Biochemist: The target is a sulfotransferase family protein from Halalkalibacterium halodurans.

Target sequence: MPDFAKQGPIVIGGVGGSGTRLIAEIVMDMGFYLGDMLNQSKDLLYFSLLFKRPIWFSKVVNLNEQEIFRGLKILENRLTTQKKLTGNDIKFIEKAAQTYRNGDLLAQKIKRNMLSPNPINRQLYQGWGWKEPNAHLYLPYIHRYFPNVRYIHVIRNGLNMAFSKNQQQLFNWGPLFGVTIPNNSMMIPNASLTYWIKANERAVMYGTKQMKDRFLLIHFDQLCVNPTPQLQKLAEFLAVDDGAFDEWSEKIDPAAATLKYKEADLRKFHPNDLEKVRTLGFKAI

Starting minibinder: MYTKKEKKEMKKIYGAALEKVYKLQEKLQNGEKLSEEEIKELIEARNIVKKIYEALPGIVIDGE

The predicted pose of the binder on its target:
């Protein structure tokens, strides 16, 4: 296997609810190893255990960012060489398993798998990486640790997401961006959109200015309506010469881009926020 | 402009306020009711986080 472990990873992220599962499925069909310990959304649960811990992130980013790099070292090891972990690596995993989801049964299952993973048949794959929406929170650290990373950011219409019943991305990460979670449920869409704007602006700015040709932005709604241009960008980014575009297009539901709000609902949003939605590439009256 | 010492203190206060926000939010997500004192603490902590985030906008990503 030439250079599997020496290649930079393929990393897929986006604000939670942006449709990263679809991109992960396509990338796996292209021949990339994205891990075995996956949930239904194709999130790599190793990354979730180590990094989907907002309180931990807020502490380490301010006090000891080297803990982020330790987590990335462990993740790389588990997805590539699977060499024996050090005692300190094991302690790191055990601590993460106690805090992720308050150490519930899922956290313990992920820990056990991470400590004794299934062997990887690296000869079957042209490269490696992972999908977990929250990778965008860690993007500068991922880029610094993996200079050759190829990061795919999936962006989806924030106005549609603002009216979704599932706002876990807002509750988990909004506070870090100074977004207040309102008591009034009628104001949840406003907070959701504010978080969506802040998170995407930061990821896109870092990606375009610092990562350049190592950063790809996939417009989920355009992918749903007209798949070929977005799929061509993805195939070129991953250096896939002969794409099964018809097969990949069959995974795509055009109805996923259907607007879930009425024009009148937009009146509740601040005009500056609507302008930022347009700048990020989406229609807003 | 903030000094290095002031930035370090602001980051410490931000982290403590965030921890309080997340713990009180978790109680609400578990269906618990907050006391009047807990509600005041939550509002205050959220205001602190917002003010510091606006003063140090890199605090979330850069970790400096």
């Amino acid at each position: 296997m030439p250079d599997f472990a020496k290649q930079g990873p393929i990393v897929i992220g986006g604000v939670g609810g942006s449709g990263t599962r679809l991109i992960a499925e396509i990338v796996m069909d292209m021949g990339f190893y994205l891990g075995d310990m996956l949930n239904q959304s194709k999130d790599l649960l190793y990354f979730s255990l180590l990094f989907k811990r907002p309180i931990w992130f807020s502490k380490v980013v301010n006090l000891n960012e080297q803990e982020i790099f330790r987590g990335l070292k462990i993740l790389e090891n588990r997805l590539t060489t699977q060499k024996k972990l050090t005692g300190n690596d094991i302690k790191f995993i055990e601590k993460a398993a106690q805090t992720y989801r308050n150490g519930d049964l899922l956290a313990q299952k992920i820990k056990r798998n991470m400590l004794s993973p299934n062997p990887i048949n690296r000869q079957l794959y042209q490269g490696w990486g992972w999908k977990e929406p929250n990778a965008h929170l860690y993007l500068p650290y991922i880029h610094r640790y993996f200079p050759n990373v190829r990061y795919i950011h999936v962006i989806r219409n924030g106005l549609n997401m603002a009216f979704s019943k599932n706002q876990q991305q807002l509750f988990n990460w909004g506070p870090l961006f100074g977004v207040t979670i309102p008591n009034n449920s009628m104001m949840i869409p406003n907070a959701s959109l504010t978080y969506w704007i802040k998170a995407n602006e930061r990821a896109v700015m870092y990606g375009t200015k610092q990562m350049k040709d190592r950063f790809l932005l996939i417009h989920f709604d355009q992918l749903c309506v007209n798949p070929t241009p977005q799929l061509q960008k993805l195939a070129e980014f991953l250096a896939v010469d002969d794409g099964a575009f018809d097969e990949w297009s069959e995974k795509i539901d055009p109805a996923a881009a259907t607007l879930k709000y009425k024009e009148a609902d937009l009146r509740k949003f601040h005009p500056n926020d609507l302008e930022k939605v347009r700048t990020l590439g989406f229609k807003a009256i | 402009m903030y000094t290095k010492k002031e930035k370090k203190e602001m980051k410490k206060i931000y982290g403590a306020a965030l921890e309080k926000v997340y713990k009180l939010q978790e109680k609400l997500q578990n269906g618990e009711k907050l006391s009047e004192e807990e509600i005041k603490e939550l509002i205050e902590a959220r205001n602190i986080v917002k003010k510091i985030y606006e003063a140090l906008p890199g605090i979330v990503i850069d970790g400096e």

Structural biologist: Every structure and effect here is a prediction, with no binding measurements behind it.

Biochemist: The first round changes binder Lys11 to Asn and Arg46 to Val. What do they touch?

Structural biologist: Lys11, in helix 1, rests on target Asn62. Arg46, in helix 2, lies against target Thr180 and Ile181, hydrogen-bonding to the latter's backbone. Computed binding drops sharply, and no reliable pose emerges. Shorter side chains may not reach, though either substitution could be responsible.

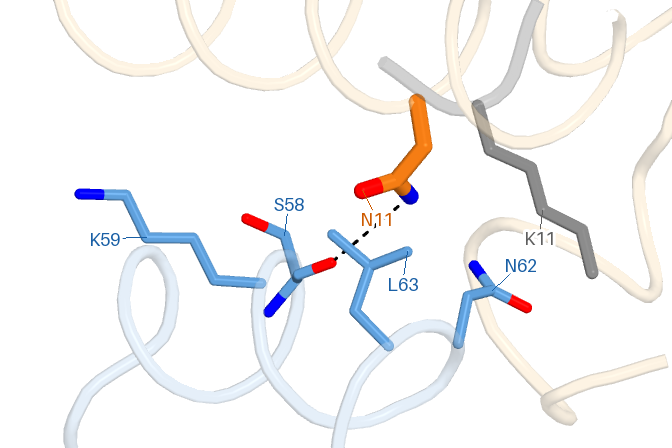
Lys11 to Asn near target Asn62 and Leu63, with the old side chain gray, the new one orange and target residues blue. These views use one predicted model apiece and draw its polar contacts as dashes; the text counts only contacts that most of the models share.

Biochemist: What about binder Tyr53 to Met with Val60 to Ser?

Structural biologist: Tyr53, in helix 2, contacts target Phe177, Gly178 and Lys198; Val60, in helix 3, contacts Leu176 and Phe177. Computed binding hardly moves, so the baseline stays. Methionine keeps only Gly178 and serine grazes its partners, but gains along helix 1 may compensate.

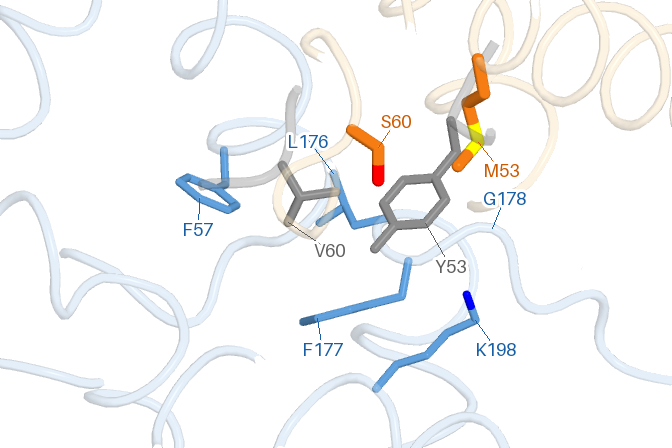
Tyr53 to Met and Val60 to Ser, with target Leu176, Phe177, Gly178 and Lys198.

Biochemist: And binder Gln25 to Met with Glu26 to His?

Structural biologist: These helix 1 residues hydrogen-bond to the target's Phe171 backbone and Asn102, respectively. The calculation disfavors the pair. Met25 settles against target Pro175 and Ile181, while His26 only brushes Asn102. Nonpolar contact apparently cannot replace the lost hydrogen bonds.

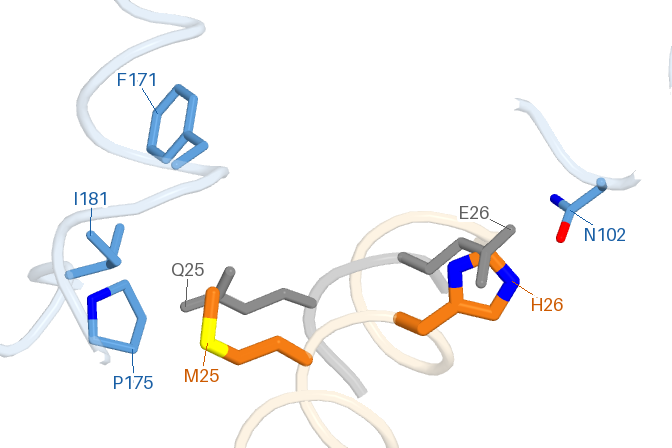
Gln25 to Met and Glu26 to His, with target Asn102, Phe171, Pro175 and Ile181.

Biochemist: How does binder Val21 to Ala fare?

Structural biologist: Val21 sits on target Pro175. Trimming it is expected to reduce affinity greatly, and the complex has no dependable pose. Alanine probably leaves a gap beside the proline ring or weakens the binder's own packing.

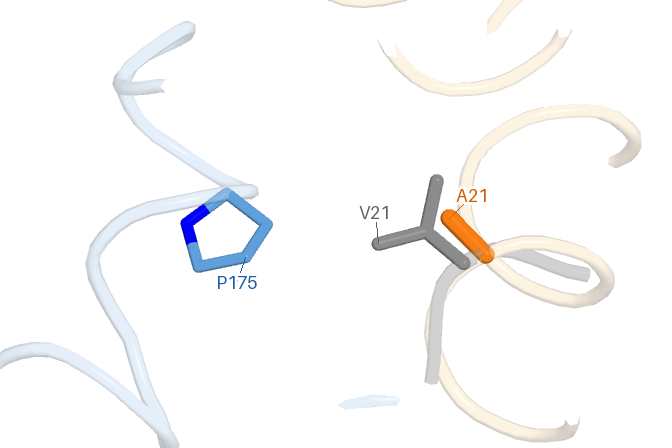
Val21 to Ala beside target Pro175.

Biochemist: Suppose binder Tyr14 goes to Trp and Leu18 to Lys.

Structural biologist: Tyr14 hydrogen-bonds to the backbone of target Leu176, and Leu18, a turn along, nestles against Ser58, Pro175 and Leu176. The calculation strongly disfavors this, finding no convincing placement. Tryptophan lacks the hydroxyl and lysine brings charge to a largely nonpolar patch; either might explain it.

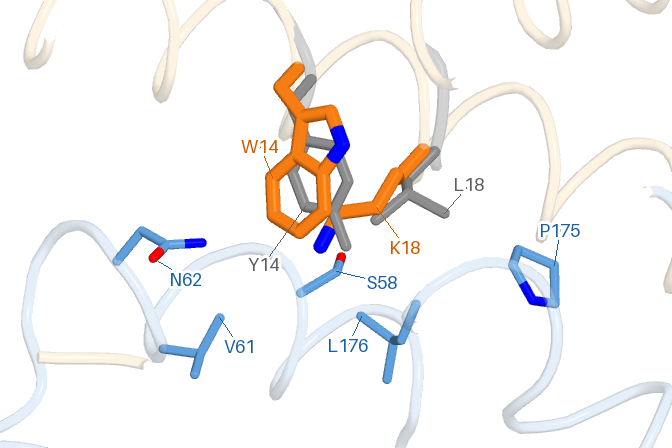
Tyr14 to Trp and Leu18 to Lys, with target Ser58, Pro175 and Leu176.

Biochemist: What happens with binder Gln25 to Val alone?

Structural biologist: This again replaces the partner of target Phe171's backbone. Computed binding falls steeply, leaving no trustworthy pose. Methionine also lacked that hydrogen bond yet stayed docked, so valine's short reach and poorer fit to a helix may add to the damage.

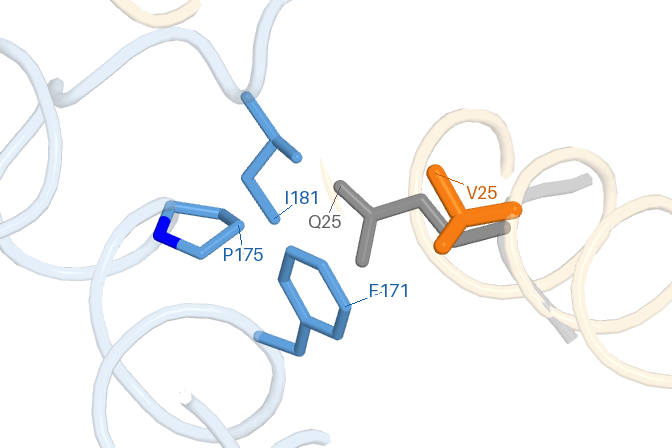
Gln25 to Val near target Phe171, Pro175 and Ile181.

Biochemist: Take binder Glu19 to His with Asp62 to Asn.

Structural biologist: Glu19 forms a salt bridge with target Lys59, and Asp62, in helix 3, has a backbone hydrogen bond with target Tyr141. Computed binding goes up, and this becomes the baseline. His19 leans on Lys59, while the binder's new Asn62 touches target Pro140 and hydrogen-bonds to Arg202, as does the backbone of binder Ile61. Better anchoring of helix 3 may outweigh the lost salt bridge, though neither substitution is tested alone.

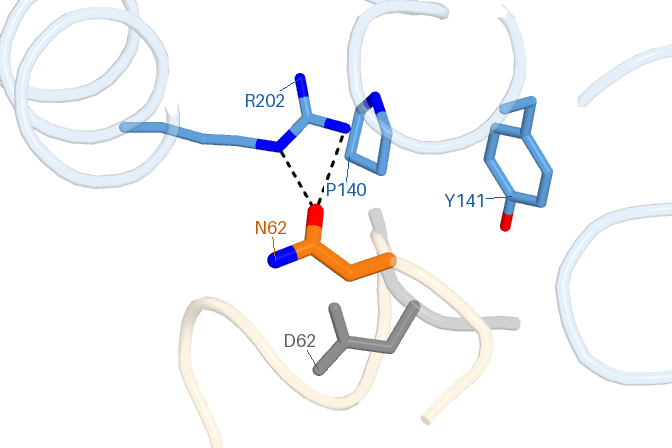
Asp62 to Asn with target Pro140, Tyr141 and Arg202.

Biochemist: What if binder Lys11 and Tyr14 both go to Gln?

Structural biologist: They meet target Asn62 and the Leu176 backbone, respectively. The pair is expected to reduce affinity. Gln11 touches target Asn62 and Leu63, but Gln14 finds no lasting partner. The binder shifts, pulling Leu18 off target Ser58 and Pro175, which suggests Tyr14 helps position the helix.

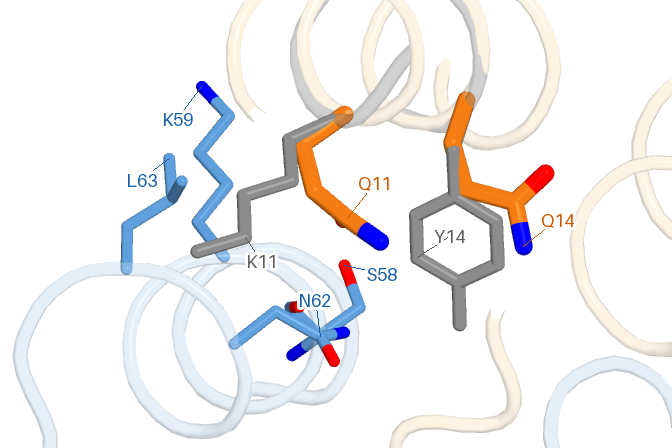
Lys11 to Gln and Tyr14 to Gln near target Asn62 and Leu63, with the old binder overlaid on the new pose.

Biochemist: And binder Leu18 to Met?

Structural biologist: Leucine contacts target Ser58, Pro175 and Leu176. Computed binding goes down a long way. Methionine keeps the latter two but loses Ser58, and binder Glu26 leaves target Ile55. Leucine's branched shape may fit better than a flexible chain, but these modest changes hardly explain so large a drop.

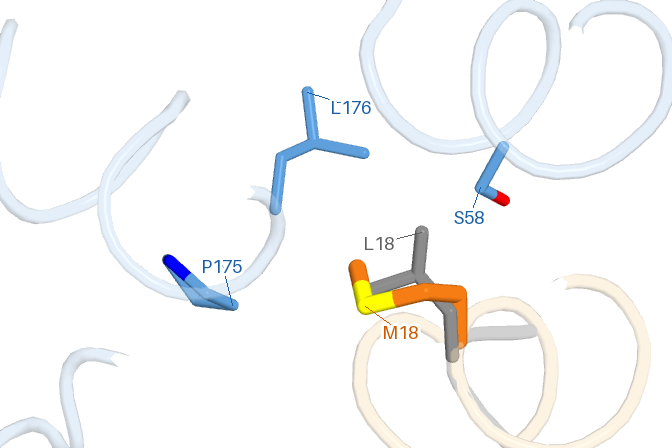
Leu18 to Met with target Ser58, Pro175 and Leu176.

Biochemist: How about binder Arg46 to Met with Asn62 to Ile?

Structural biologist: In this baseline Arg46 rests on target Thr180, while binder Asn62 touches Pro140 and hydrogen-bonds to Arg202. The pair is heavily disfavored by the calculation. Met46 spreads across target Pro175, Gly178 and Thr180, but Ile62 merely skims its neighbors. Losing the side-chain bond to Arg202 is a plausible cause, though methionine may contribute.

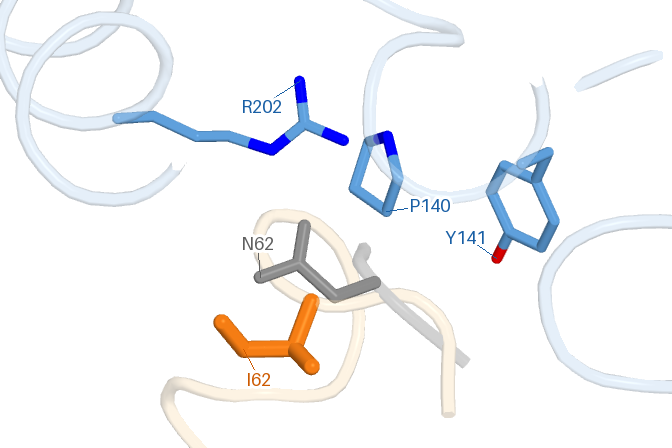
Asn62 to Ile with target Pro140, Tyr141 and Arg202.

Biochemist: What does binder Lys23 to Val do?

Structural biologist: Lys23, in helix 1, has no persistent target contact. The substitution is expected to enhance affinity and joins the baseline. Valine makes no steady contact either, and the interface gains none elsewhere, so the contacts leave this unexplained.

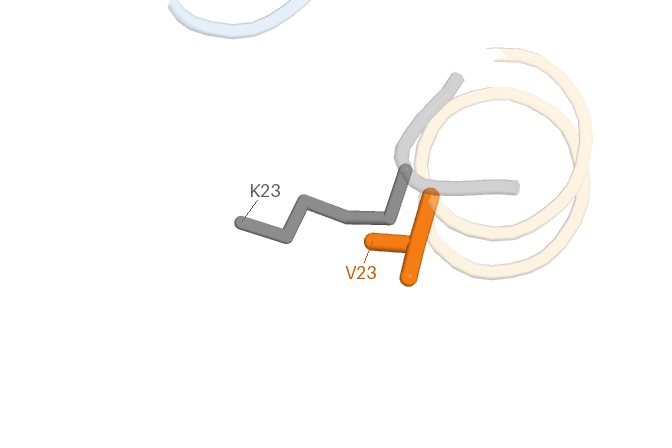
Lys23 to Val, with no target residue near enough to show.

Biochemist: And binder Val60 to Asn?

Structural biologist: By now Val60 only grazes target Asn62. Computed binding plunges. Asn60 hydrogen-bonds to that residue, but binder Lys11 loses its backbone bond to it, and binder Asn62 leaves target Pro140. Serine was tolerated in an earlier pair, so polarity alone seems an unlikely cause; the new bond may displace its neighbors.

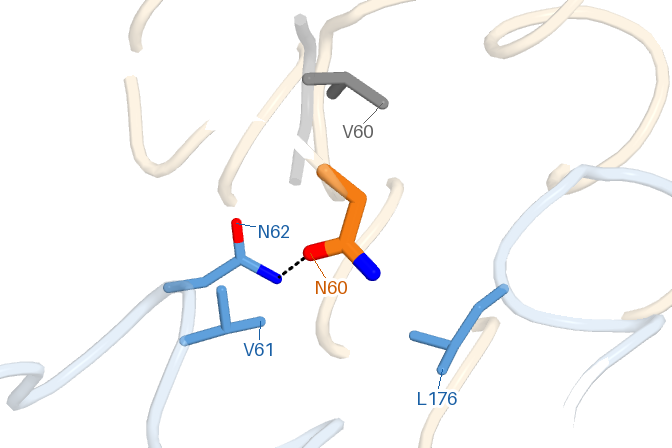
Val60 to Asn with target Val61, Asn62 and Leu176.

Biochemist: What about binder Arg46 to Gln?

Structural biologist: Arginine still lies on target Thr180. Expected affinity is essentially unchanged, and the baseline keeps arginine. Glutamine scarcely reaches Thr180, while small contacts return elsewhere. The positive charge therefore looks dispensable.

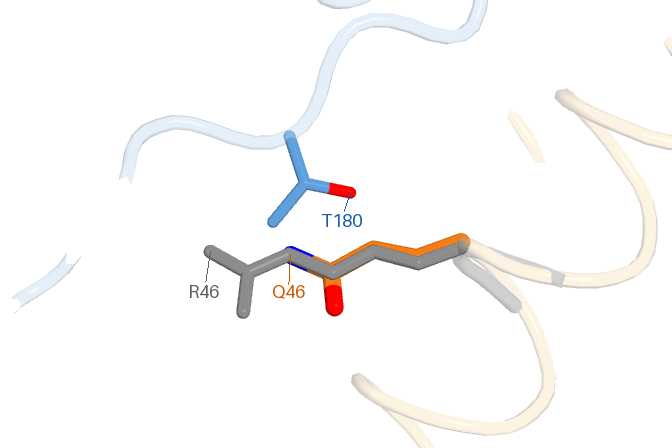
Arg46 to Gln beside target Thr180.

Biochemist: Consider binder Tyr22 to Phe with Glu64 to Asp.

Structural biologist: Tyr22 lies among target Pro54, Ile55, Ser58, Pro175 and Leu176 and hydrogen-bonds to the Asn172 backbone. The terminal Glu64 brushes target Arg144 and Tyr206. A large reduction in affinity is predicted. Phe22 keeps most of the packing but loses the hydrogen bond, Asp64 has no steady partner, and binder Asn62 loses its bond to target Arg202. The missing hydroxyl is a likely culprit, but is not tested separately.

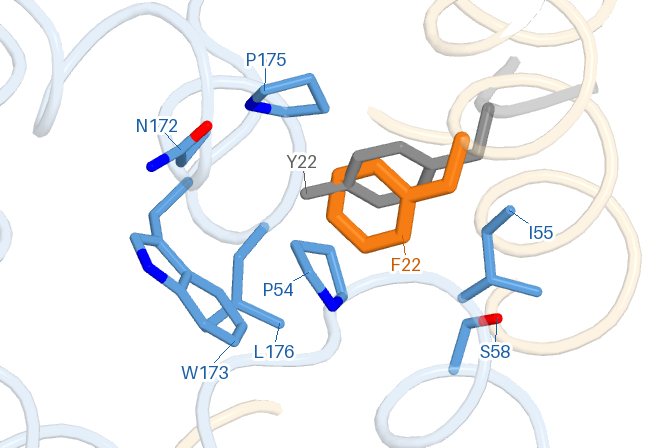
Tyr22 to Phe among target Pro54, Ile55, Ser58, Asn172, Pro175 and Leu176.

Biochemist: And binder Gly15 to Val with Ile59 to Thr?

Structural biologist: Gly15, in helix 1, hardly meets target Asn62, and Ile59, in helix 3, has no stable contact. The calculation favors the pair, which is carried forward. Val15 fits against target Lys59, Asn62 and Leu63, while Thr59 lightly touches Val61 and Asn62. Binder His19 moves onto target Ile55, and Glu26 regains Asn102. Filling the space beside glycine probably helps, although threonine may share the credit.

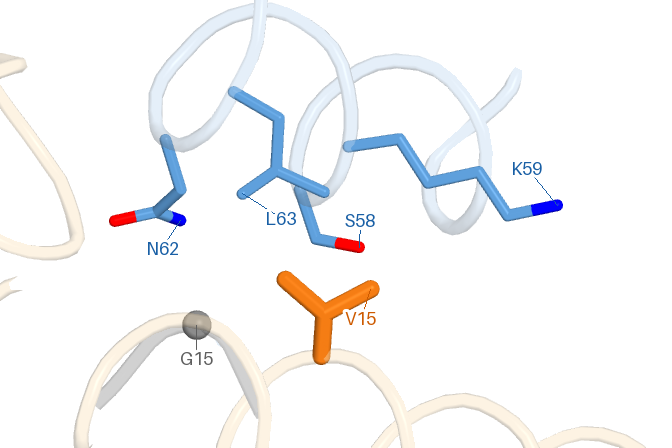
Gly15 to Val with target Ser58, Lys59, Asn62 and Leu63.

Biochemist: Which design comes out best overall?

Structural biologist: That one, combining Gly15 to Val, Glu19 to His, Lys23 to Val, Ile59 to Thr and Asp62 to Asn. Its computed binding is far above the start's, with a confidently predicted interface.

Final sequence: MYTKKEKKEMKKIYVAALHKVYVLQEKLQNGEKLSEEEIKELIEARNIVKKIYEALPGTVINGE

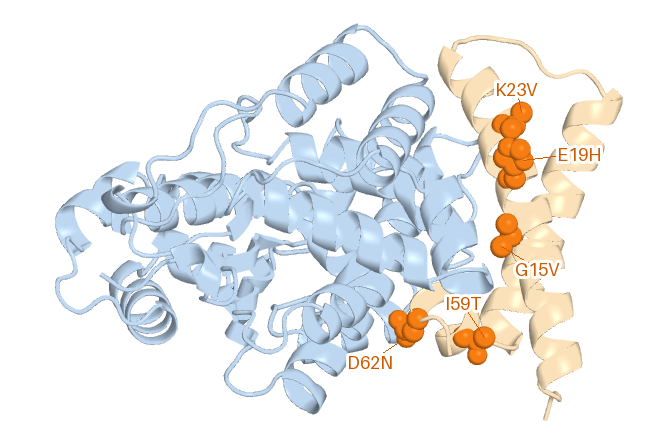
The whole final complex, with the target pale blue, the binder pale orange and side chains that differ from the start as orange spheres.

Biochemist: So what does this target want from a binder?

Structural biologist: The predictions favor a closely fitted nonpolar face on helix 1: Leu18 and Val21 against the target's Pro175–Leu176 patch, and Val15 against its Lys59, Asn62 and Leu63. Around these, they favor side chains that hydrogen-bond to the target's backbone: Tyr14 to Leu176, Tyr22 to Asn172 and Gln25 to Phe171. In helix 3, they favor binder Ile61 against target Leu176 and Phe177, and an amide at 62 bonding to Arg202. Several of these preferences rest on paired substitutions.

Binder position 46 accepts arginine or glutamine, Tyr53 appears replaceable, and the salt bridge at 19 seems optional. The predictions argue against shrinking Val21, swapping Leu18 even for methionine, putting asparagine at 60, or giving up the hydrogen-bonding groups at 14, 22, 25 and 62.